# Side-chain swaps in a minibinder against a LuxR-related regulator

The target was a LuxR C-terminal-related transcriptional regulator from Flavobacteriaceae, or possibly one domain of it.

Target sequence: MNSQELAYSIKSLTPKEKSIVELIVLGNSTKQIAEKLFNSKRTIDTHRQNIAVKFNRCGQGRLFLFLIENKSRILKMLAPTTPPAFINNMNQSQYDSFSY

Starting binder, 93 residues: MSEEELKKQLEELLQAFKNQIEDFDEESEVEEFLAGAREAAYKYIKAIVKELSEGKLSEEEESRLASILADDFMKKLNEFAEKRKEAKKAKNQ

Predicted starting complex, target first:
Amino acid sequence: MNSQELAYSIKSLTPKEKSIVELIVLGNSTKQIAEKLFNSKRTIDTHRQNIAVKFNRCGQGRLFLFLIENKSRILKMLAPTTPPAFINNMNQSQYDSFSY
Amino acid sequence: MSEEELKKQLEELLQAFKNQIEDFDEESEVEEFLAGAREAAYKYIKAIVKELSEGKLSEEEESRLASILADDFMKKLNEFAEKRKEAKKAKNQ
């Protein structure tokens, strides 16, 4: 998948789906993601399936492998522009631009 | 390059792959996952090596080190998957 296709897929994610992708690429299990986001494991599984469709990476952990393989690019595309952790939390303004 | 930080990140990566295996219900899913796992691990490990070396390693050196680490990573991951497969057989009997 080239950079333009990846950017399009990331742009298609809801704010919730972007949070899940970030947590997947950081190595969290479905159970850990559910705990961190205050959702059931089943709810997270459904979100992961919907995300996998958007990346055309359904089944057999293909989404996980794809996200891990591309971690650097994905984290850059999810972050607003900054290397410091405090400034990386500007994700709220990024999400707000998607919600209108 | 901090050897401790590299080891820590490799252990975290291994746990992430183990977590993904635990999410599977069928052994065919595990087998298909393992067939793609080395390439993903290699690319991720190479990015770690590049980051931690701070540009002091050549591309060839980064690739060689990443390949060695990916092979070791896959040995550990395959051992985990085999132990899980055997445990599930015992539980089903």

The site on the target included helical residues, notably Thr30, Arg48, Arg62, Phe64, Leu65, Ile68 and Glu69, and the loop residues Gly27, Ser29, Gln60 and Gly61. Nothing was assayed; all structures and effects on binding were computed. Each variant was made from, and compared with, the best design so far, the incumbent. All swaps were in the binder.

## Leu13→Phe

Leu13, in helix 1, only grazed target Ile68. Relative to the incumbent, phenylalanine here made a poorer predicted binder. The ring packed against Ile68 while binder Tyr44 lost that contact, suggesting competition for space.

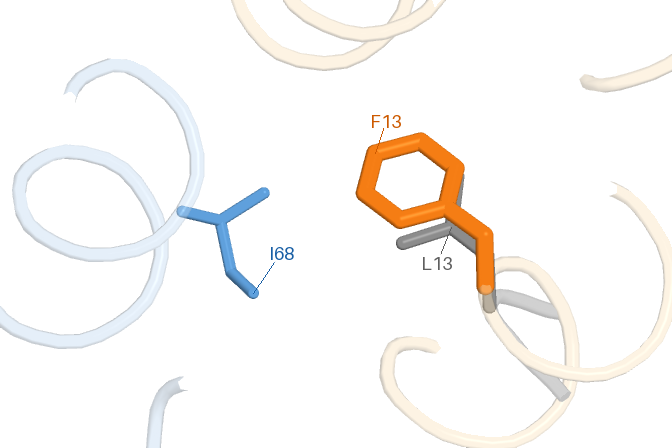
Leu13→Phe beside target Ile68, with the old side chain gray, the new one orange and target residues blue. These views use one predicted model apiece and draw its polar contacts as dashes; only those that persist from model to model count as bonds in the text.

## Ala16→Ile, Asn19→Arg and Glu32→Ser

In helix 1, Ala16 touched target Gly27 and Phe64, and Asn19 touched target Ser29. Glu32, in helix 2, met target Gln60 and formed a salt bridge with Arg62. The variant's predicted grip was looser than before. Ile16 and Arg19 preserved the packing, and Arg19 hydrogen-bonded to the Gly27 backbone, but Ser32 lost both partners, a plausible cause.

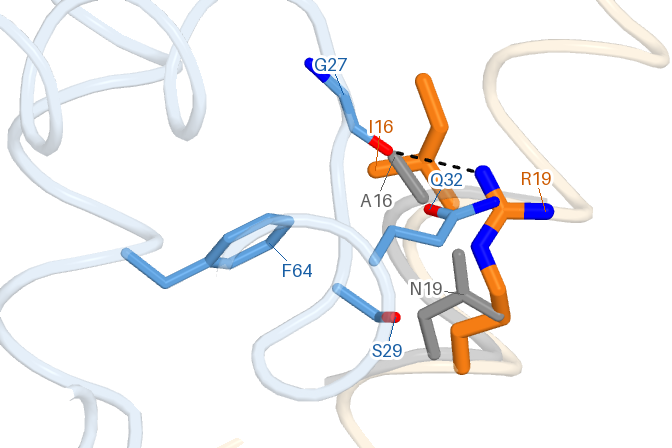
Ala16→Ile and Asn19→Arg with target Gly27, Ser29, Gln32 and Phe64.

## Gln9→Glu, Glu29→Gln and Glu54→Gly

Glu29, in helix 2, rested on target Gln60; Gln9 in helix 1 and Glu54 in a loop had no lasting target contact. After these swaps, the binder was predicted to bind tighter, and it became the incumbent. None of the new residues steadily touched the target, so contacts did not explain the gain.

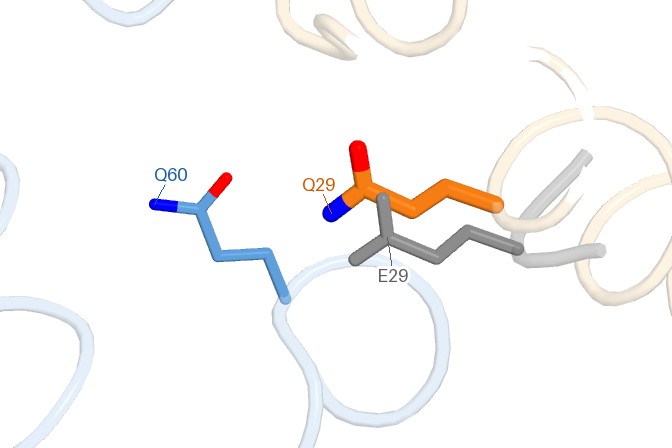
Glu29→Gln beside target Gln60.

## Phe17→Trp, Ala40→Asp and Lys43→Arg

Phe17, in helix 1, lay against target Phe64, Leu65 and Ile68. In helix 2, Ala40 touched target Leu65 and Lys43 formed a salt bridge with target Glu69. With these swaps included, the binder was expected to fall far short of the incumbent. No reliable bound arrangement emerged. Extra bulk or a buried charge may have disrupted the hydrophobic patch.

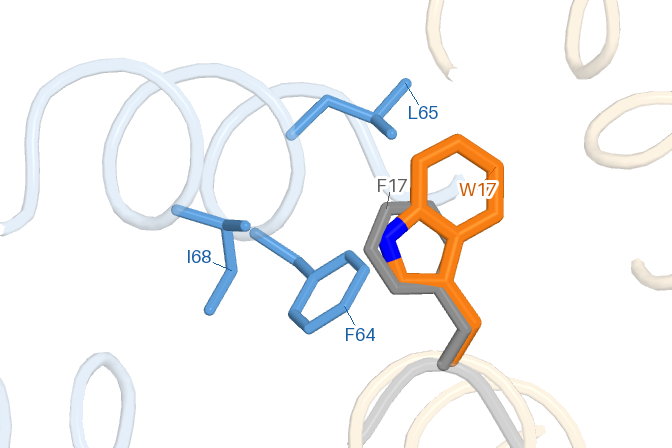
Phe17→Trp with target Phe64, Leu65 and Ile68.

## Leu13→Met, Phe24→Asn and Ala37→Ile

Leu13 now packed against target Ile68, loop residue Phe24 covered target Gln60 and Gly61, and Ala37 in helix 2 grazed target Leu65. The swaps made a much poorer predicted binder. Asn24 hydrogen-bonded to Gln60 and Ile37 pressed on Leu65, but Met13 left Ile68. Binder Lys43 and Tyr44 also lost contacts with target Glu69 and Lys71, respectively. The losses apparently outweighed the gains.

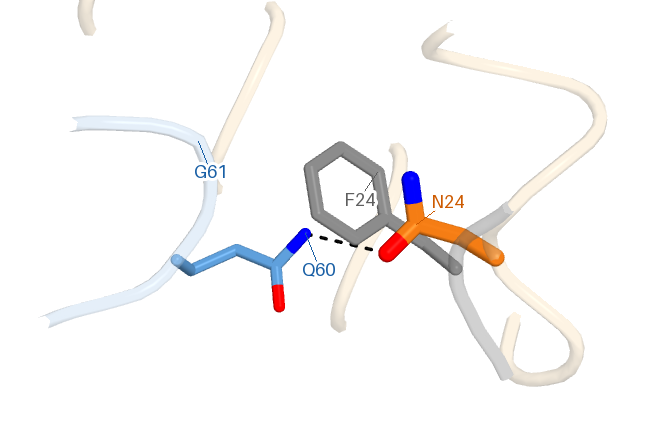
Phe24→Asn with target Gln60 and Gly61.

## Tyr44→Ala

Tyr44, in helix 2, leaned on target Ile68 and Lys71. The alanine variant's modelled grip was tighter than before, and the swap was carried forward. Ala44 only brushed Ile68. Contacts alone did not explain this, though removing the ring may have relieved crowding.

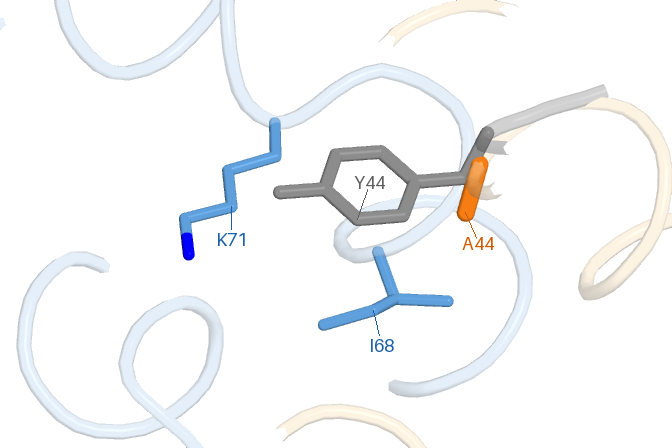
Tyr44→Ala with target Ile68 and Lys71.

## Gln20→Glu, Phe24→Tyr and Lys56→Gly

Gln20, in helix 1, hydrogen-bonded to target Arg48 and touched Phe64. Phe24 covered target Gln60 and Gly61, while loop residue Lys56 had no target partner. After these swaps, predicted binding was much as before, and the incumbent stayed. Glu20 gained a salt bridge to Arg48 and binder Ala44 settled on target Ile68, but binder Tyr24 and Phe33 lost Gly61, perhaps cancelling the benefit.

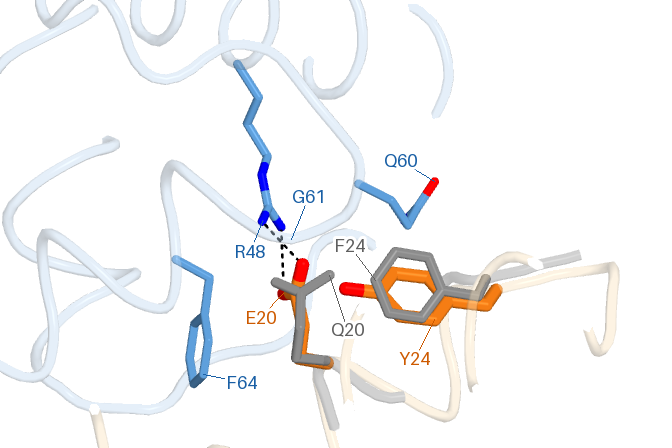
Gln20→Glu and Phe24→Tyr with target Arg48, Gln60, Gly61 and Phe64.

## Asp23→Gly, Phe24→Tyr and Lys43→Gly

Asp23, in helix 1, hydrogen-bonded to the backbone and side chain of target Thr30 and formed a salt bridge with Arg48. Phe24 covered target Gln60 and Gly61, and Lys43 paired with target Glu69. Carrying these swaps, the binder was expected to underperform the incumbent. Gly23 lost its contacts, Tyr24 kept only Gln60, and Gly43 scarcely reached Glu69. Losing the aspartate's polar network was a likely contributor.

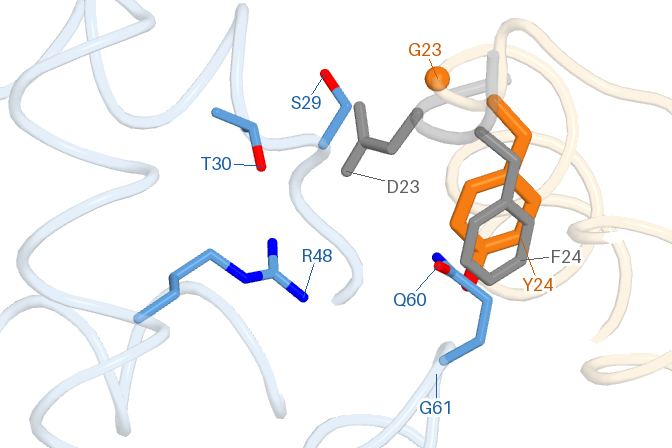
Phe24→Tyr and Asp23→Gly with target Ser29, Thr30, Arg48, Gln60 and Gly61.

## Ala16→Asp, Ala37→Lys and Ala40→Ser

Ala16 sat against target Gly27 and Phe64; Ala37 grazed target Leu65, and Ala40 packed against it. Relative to the incumbent, the swaps made a far poorer predicted binder. It could not be placed with confidence, possibly because polar groups are costly to bury against hydrophobic side chains.

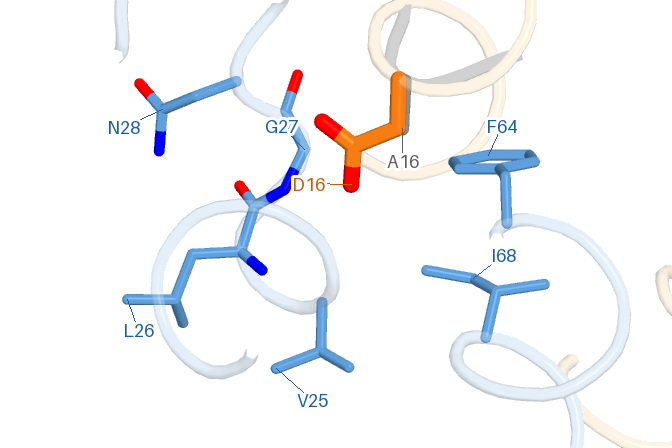
Ala16→Asp, laid onto the earlier design's pose, with target residues including Gly27, Phe64 and Ile68.

## Asp23→Gln

Asp23 linked target Thr30 and Arg48. The glutamine variant's computed grip was looser than before. Gln23 still hydrogen-bonded to Thr30 but lost the backbone bond and the salt bridge, suggesting that a short, negatively charged side chain suited this spot.

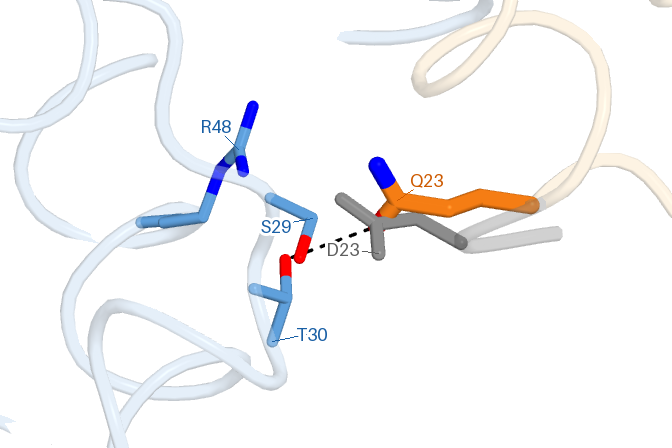
Asp23→Gln with target Ser29, Thr30 and Arg48.

## Tyr42→Phe

Tyr42, in helix 2, made no persistent target contact. After the swap, the binder was predicted to bind as before, and the incumbent was retained. Phe42 also stayed clear, so the hydroxyl appeared dispensable.

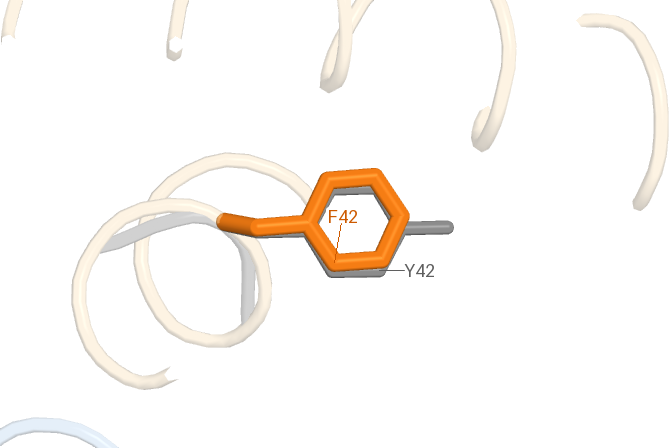
Tyr42→Phe, with no target residue close enough to draw.

## Ala16→Lys, Gln20→Arg and Glu32→Asp

Ala16 touched target Gly27 and Phe64, Gln20 engaged target Arg48 and Phe64, and Glu32 met target Gln60 and Arg62. With these swaps, the binder was expected to trail the incumbent by a wide margin. Lys16 lay near target Lys71 and Arg20 near Arg48, suggesting charge repulsion. The binder shifted, Asp32 traded the Arg62 salt bridge for a backbone hydrogen bond, and binder Asp23 lost its bridge to Arg48.

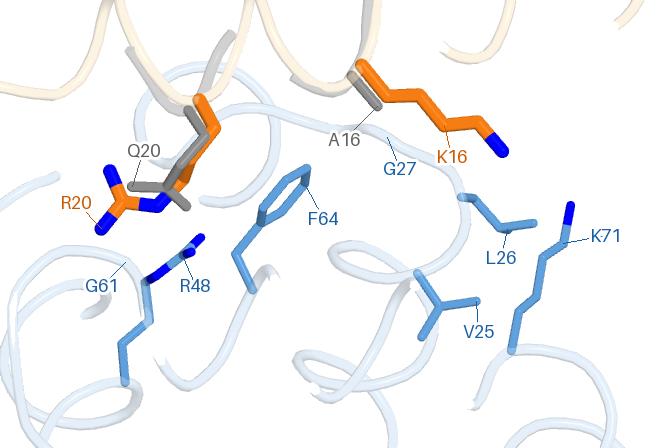
Ala16→Lys and Gln20→Arg with target residues including Gly27, Arg48, Phe64 and Lys71.

## Ala16→Ser, Ala40→Leu and Lys43→Tyr

Ala16 faced target Gly27 and Phe64, Ala40 touched target Leu65, and Lys43 paired with target Glu69. Together the swaps made a much poorer binder in the prediction. No dependable complex was obtained; leucine may have been too large for position 40, but its effect was not isolated.

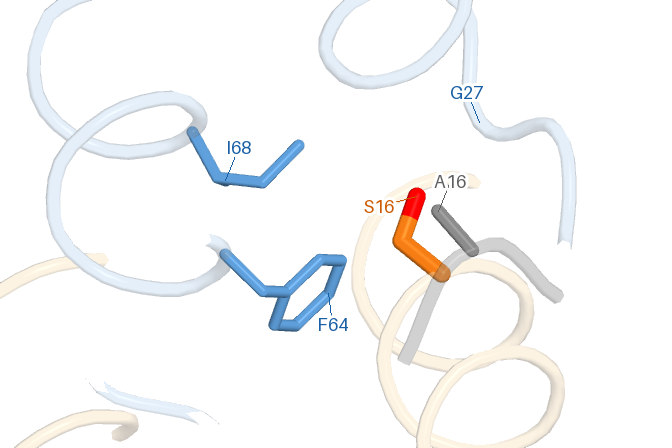
Ala16→Ser with target Gly27, Phe64 and Ile68.

## Ala47→Ser

Ala47, in helix 2, lacked a steady target partner. The serine variant's predicted grip was neither tighter nor looser, and it was not kept. Ser47 merely skimmed target Ser72, probably too lightly to matter.

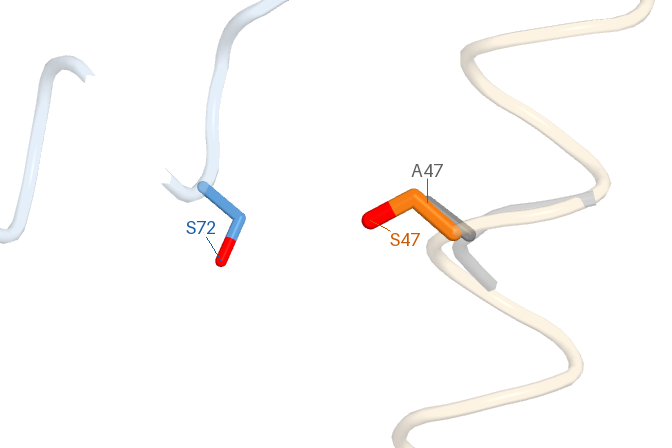
Ala47→Ser beside target Ser72.

## Lys7→Ser

Lys7, in helix 1, lay outside the interface. After the swap, modelled binding was essentially unchanged, and the incumbent stood. Ser7 also found no partner, and new packing of binder Asp23 against target Thr30 brought no evident benefit.

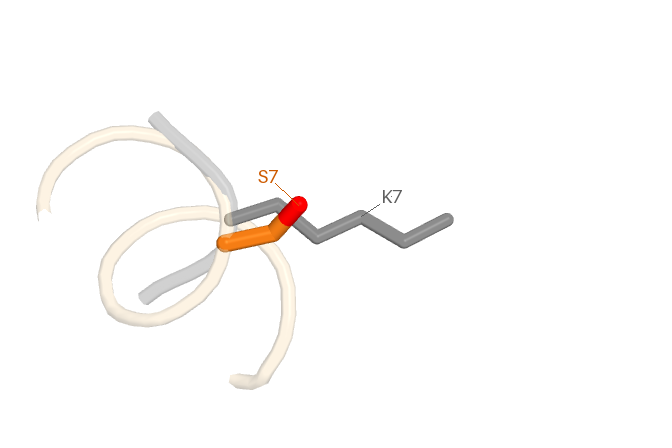
Lys7→Ser, with no target residue near enough to show.

## Gln20→Phe, Gln29→His and Ala40→His

Gln20 engaged target Arg48 and Phe64, Gln29 by now hydrogen-bonded to target Gln60, and Ala40 touched target Leu65. With all three swaps, the binder was expected to underperform the incumbent. Phe20 packed against target Gly61 and Phe64, and His40 hydrogen-bonded to target Glu69. However, the bonds to Arg48 and Gln60 disappeared, and binder Phe24 and Phe33 lost Gly61, perhaps displaced by the new phenyl ring.

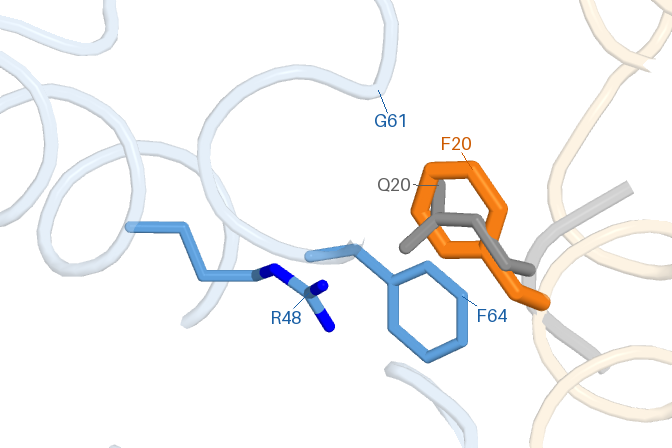
Gln20→Phe with target Arg48, Gly61 and Phe64.

## Leu13→Lys, Gln20→Asp and Gln29→Lys

Leu13 touched target Ile68, while Gln20 and Gln29 hydrogen-bonded to target Arg48 and Gln60, respectively. The swaps made a far poorer predicted binder than the incumbent. Its placement was uncertain. Lysine may have suited Ile68 badly, and aspartate may have lacked the reach of glutamine or glutamate.

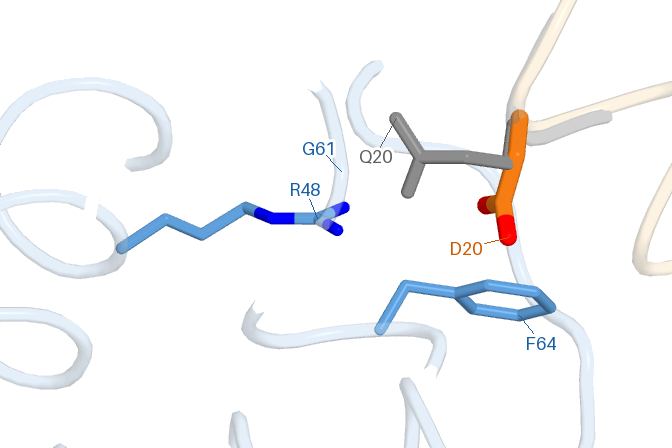
Gln20→Asp, laid onto the earlier design's pose, with target Arg48, Gly61 and Phe64.

## Asn19→Glu

Asn19 now hydrogen-bonded to the backbone of target Gly27 and touched Ser29. The glutamate variant's predicted grip was far looser than before. Glu19 kept only Ser29, and binder Asp23 lost its bonds to target Arg48 and the Thr30 backbone. Unlike asparagine or arginine, a carboxylate cannot donate a hydrogen bond, which may have unsettled the neighbouring network.

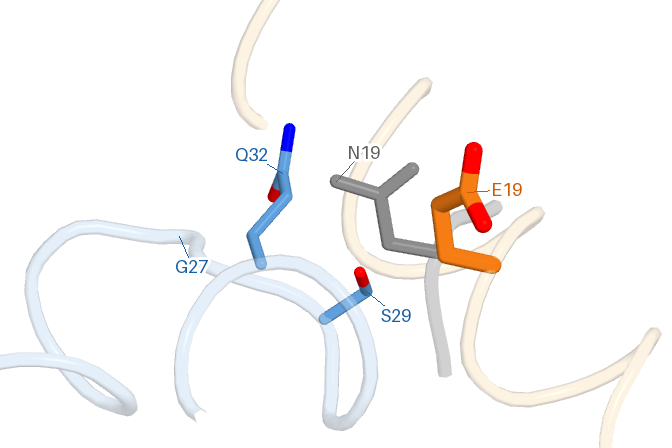
Asn19→Glu with target Gly27, Ser29 and Gln32.

## Lys43→Gly

Lys43 packed against target Glu69 in a salt bridge. With glycine there, the binder was expected to track the incumbent closely, and the swap was not adopted. Gly43 hardly touched Glu69, so the bridge seemed expendable. This pointed to Asp23→Gly or Phe24→Tyr as the source of the earlier loss in their company.

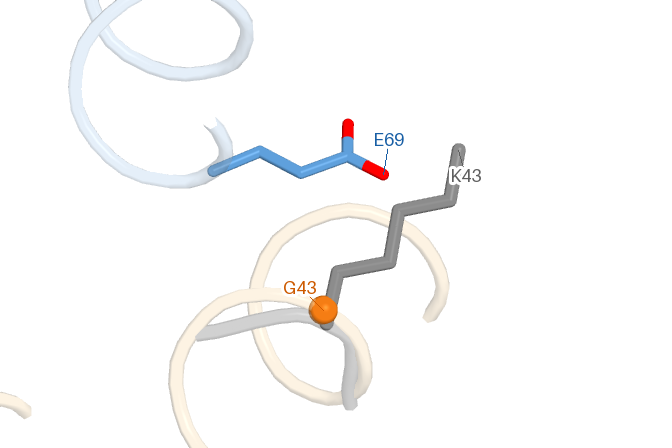
Lys43→Gly beside target Glu69.

## The final design: Gln9→Glu, Glu29→Gln, Tyr44→Ala and Glu54→Gly

The best design overall carried these four swaps and was predicted to bind far better than the start, with a confidently modelled interface.

Final sequence: MSEEELKKELEELLQAFKNQIEDFDEESQVEEFLAGAREAAYKAIKAIVKELSGGKLSEEEESRLASILADDFMKKLNEFAEKRKEAKKAKNQ

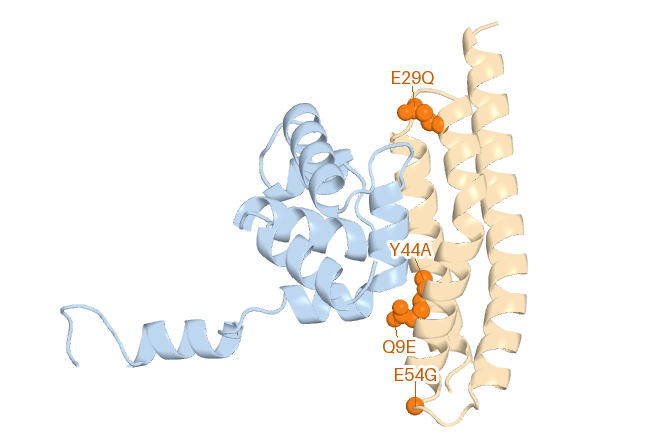
The final complex, with the target pale blue, the binder pale orange and side chains that differ from the start as orange spheres.

The predictions favored a hydrophobic centre in which binder Leu13, Phe17 and Phe33 covered target Phe64, Leu65 and Ile68, flanked by small alanines at binder positions 16 and 40. Beside it, they favored a hydrogen-bond donor at 19 for target Gly27, aspartate at 23 for target Thr30 and Arg48, and glutamine, or possibly glutamate, at 20 for Arg48. Binder Phe24, Gln29 and Glu32 engaged target Gln60 through Arg62. Alanine was preferred to tyrosine at 44, and Lys43 was optional.

Single swaps argued against phenylalanine at 13, glutamate at 19 and glutamine at 23. Combined swaps warned, less directly, against bulk or polarity at 16 and 40, and against positive charge facing target Arg48.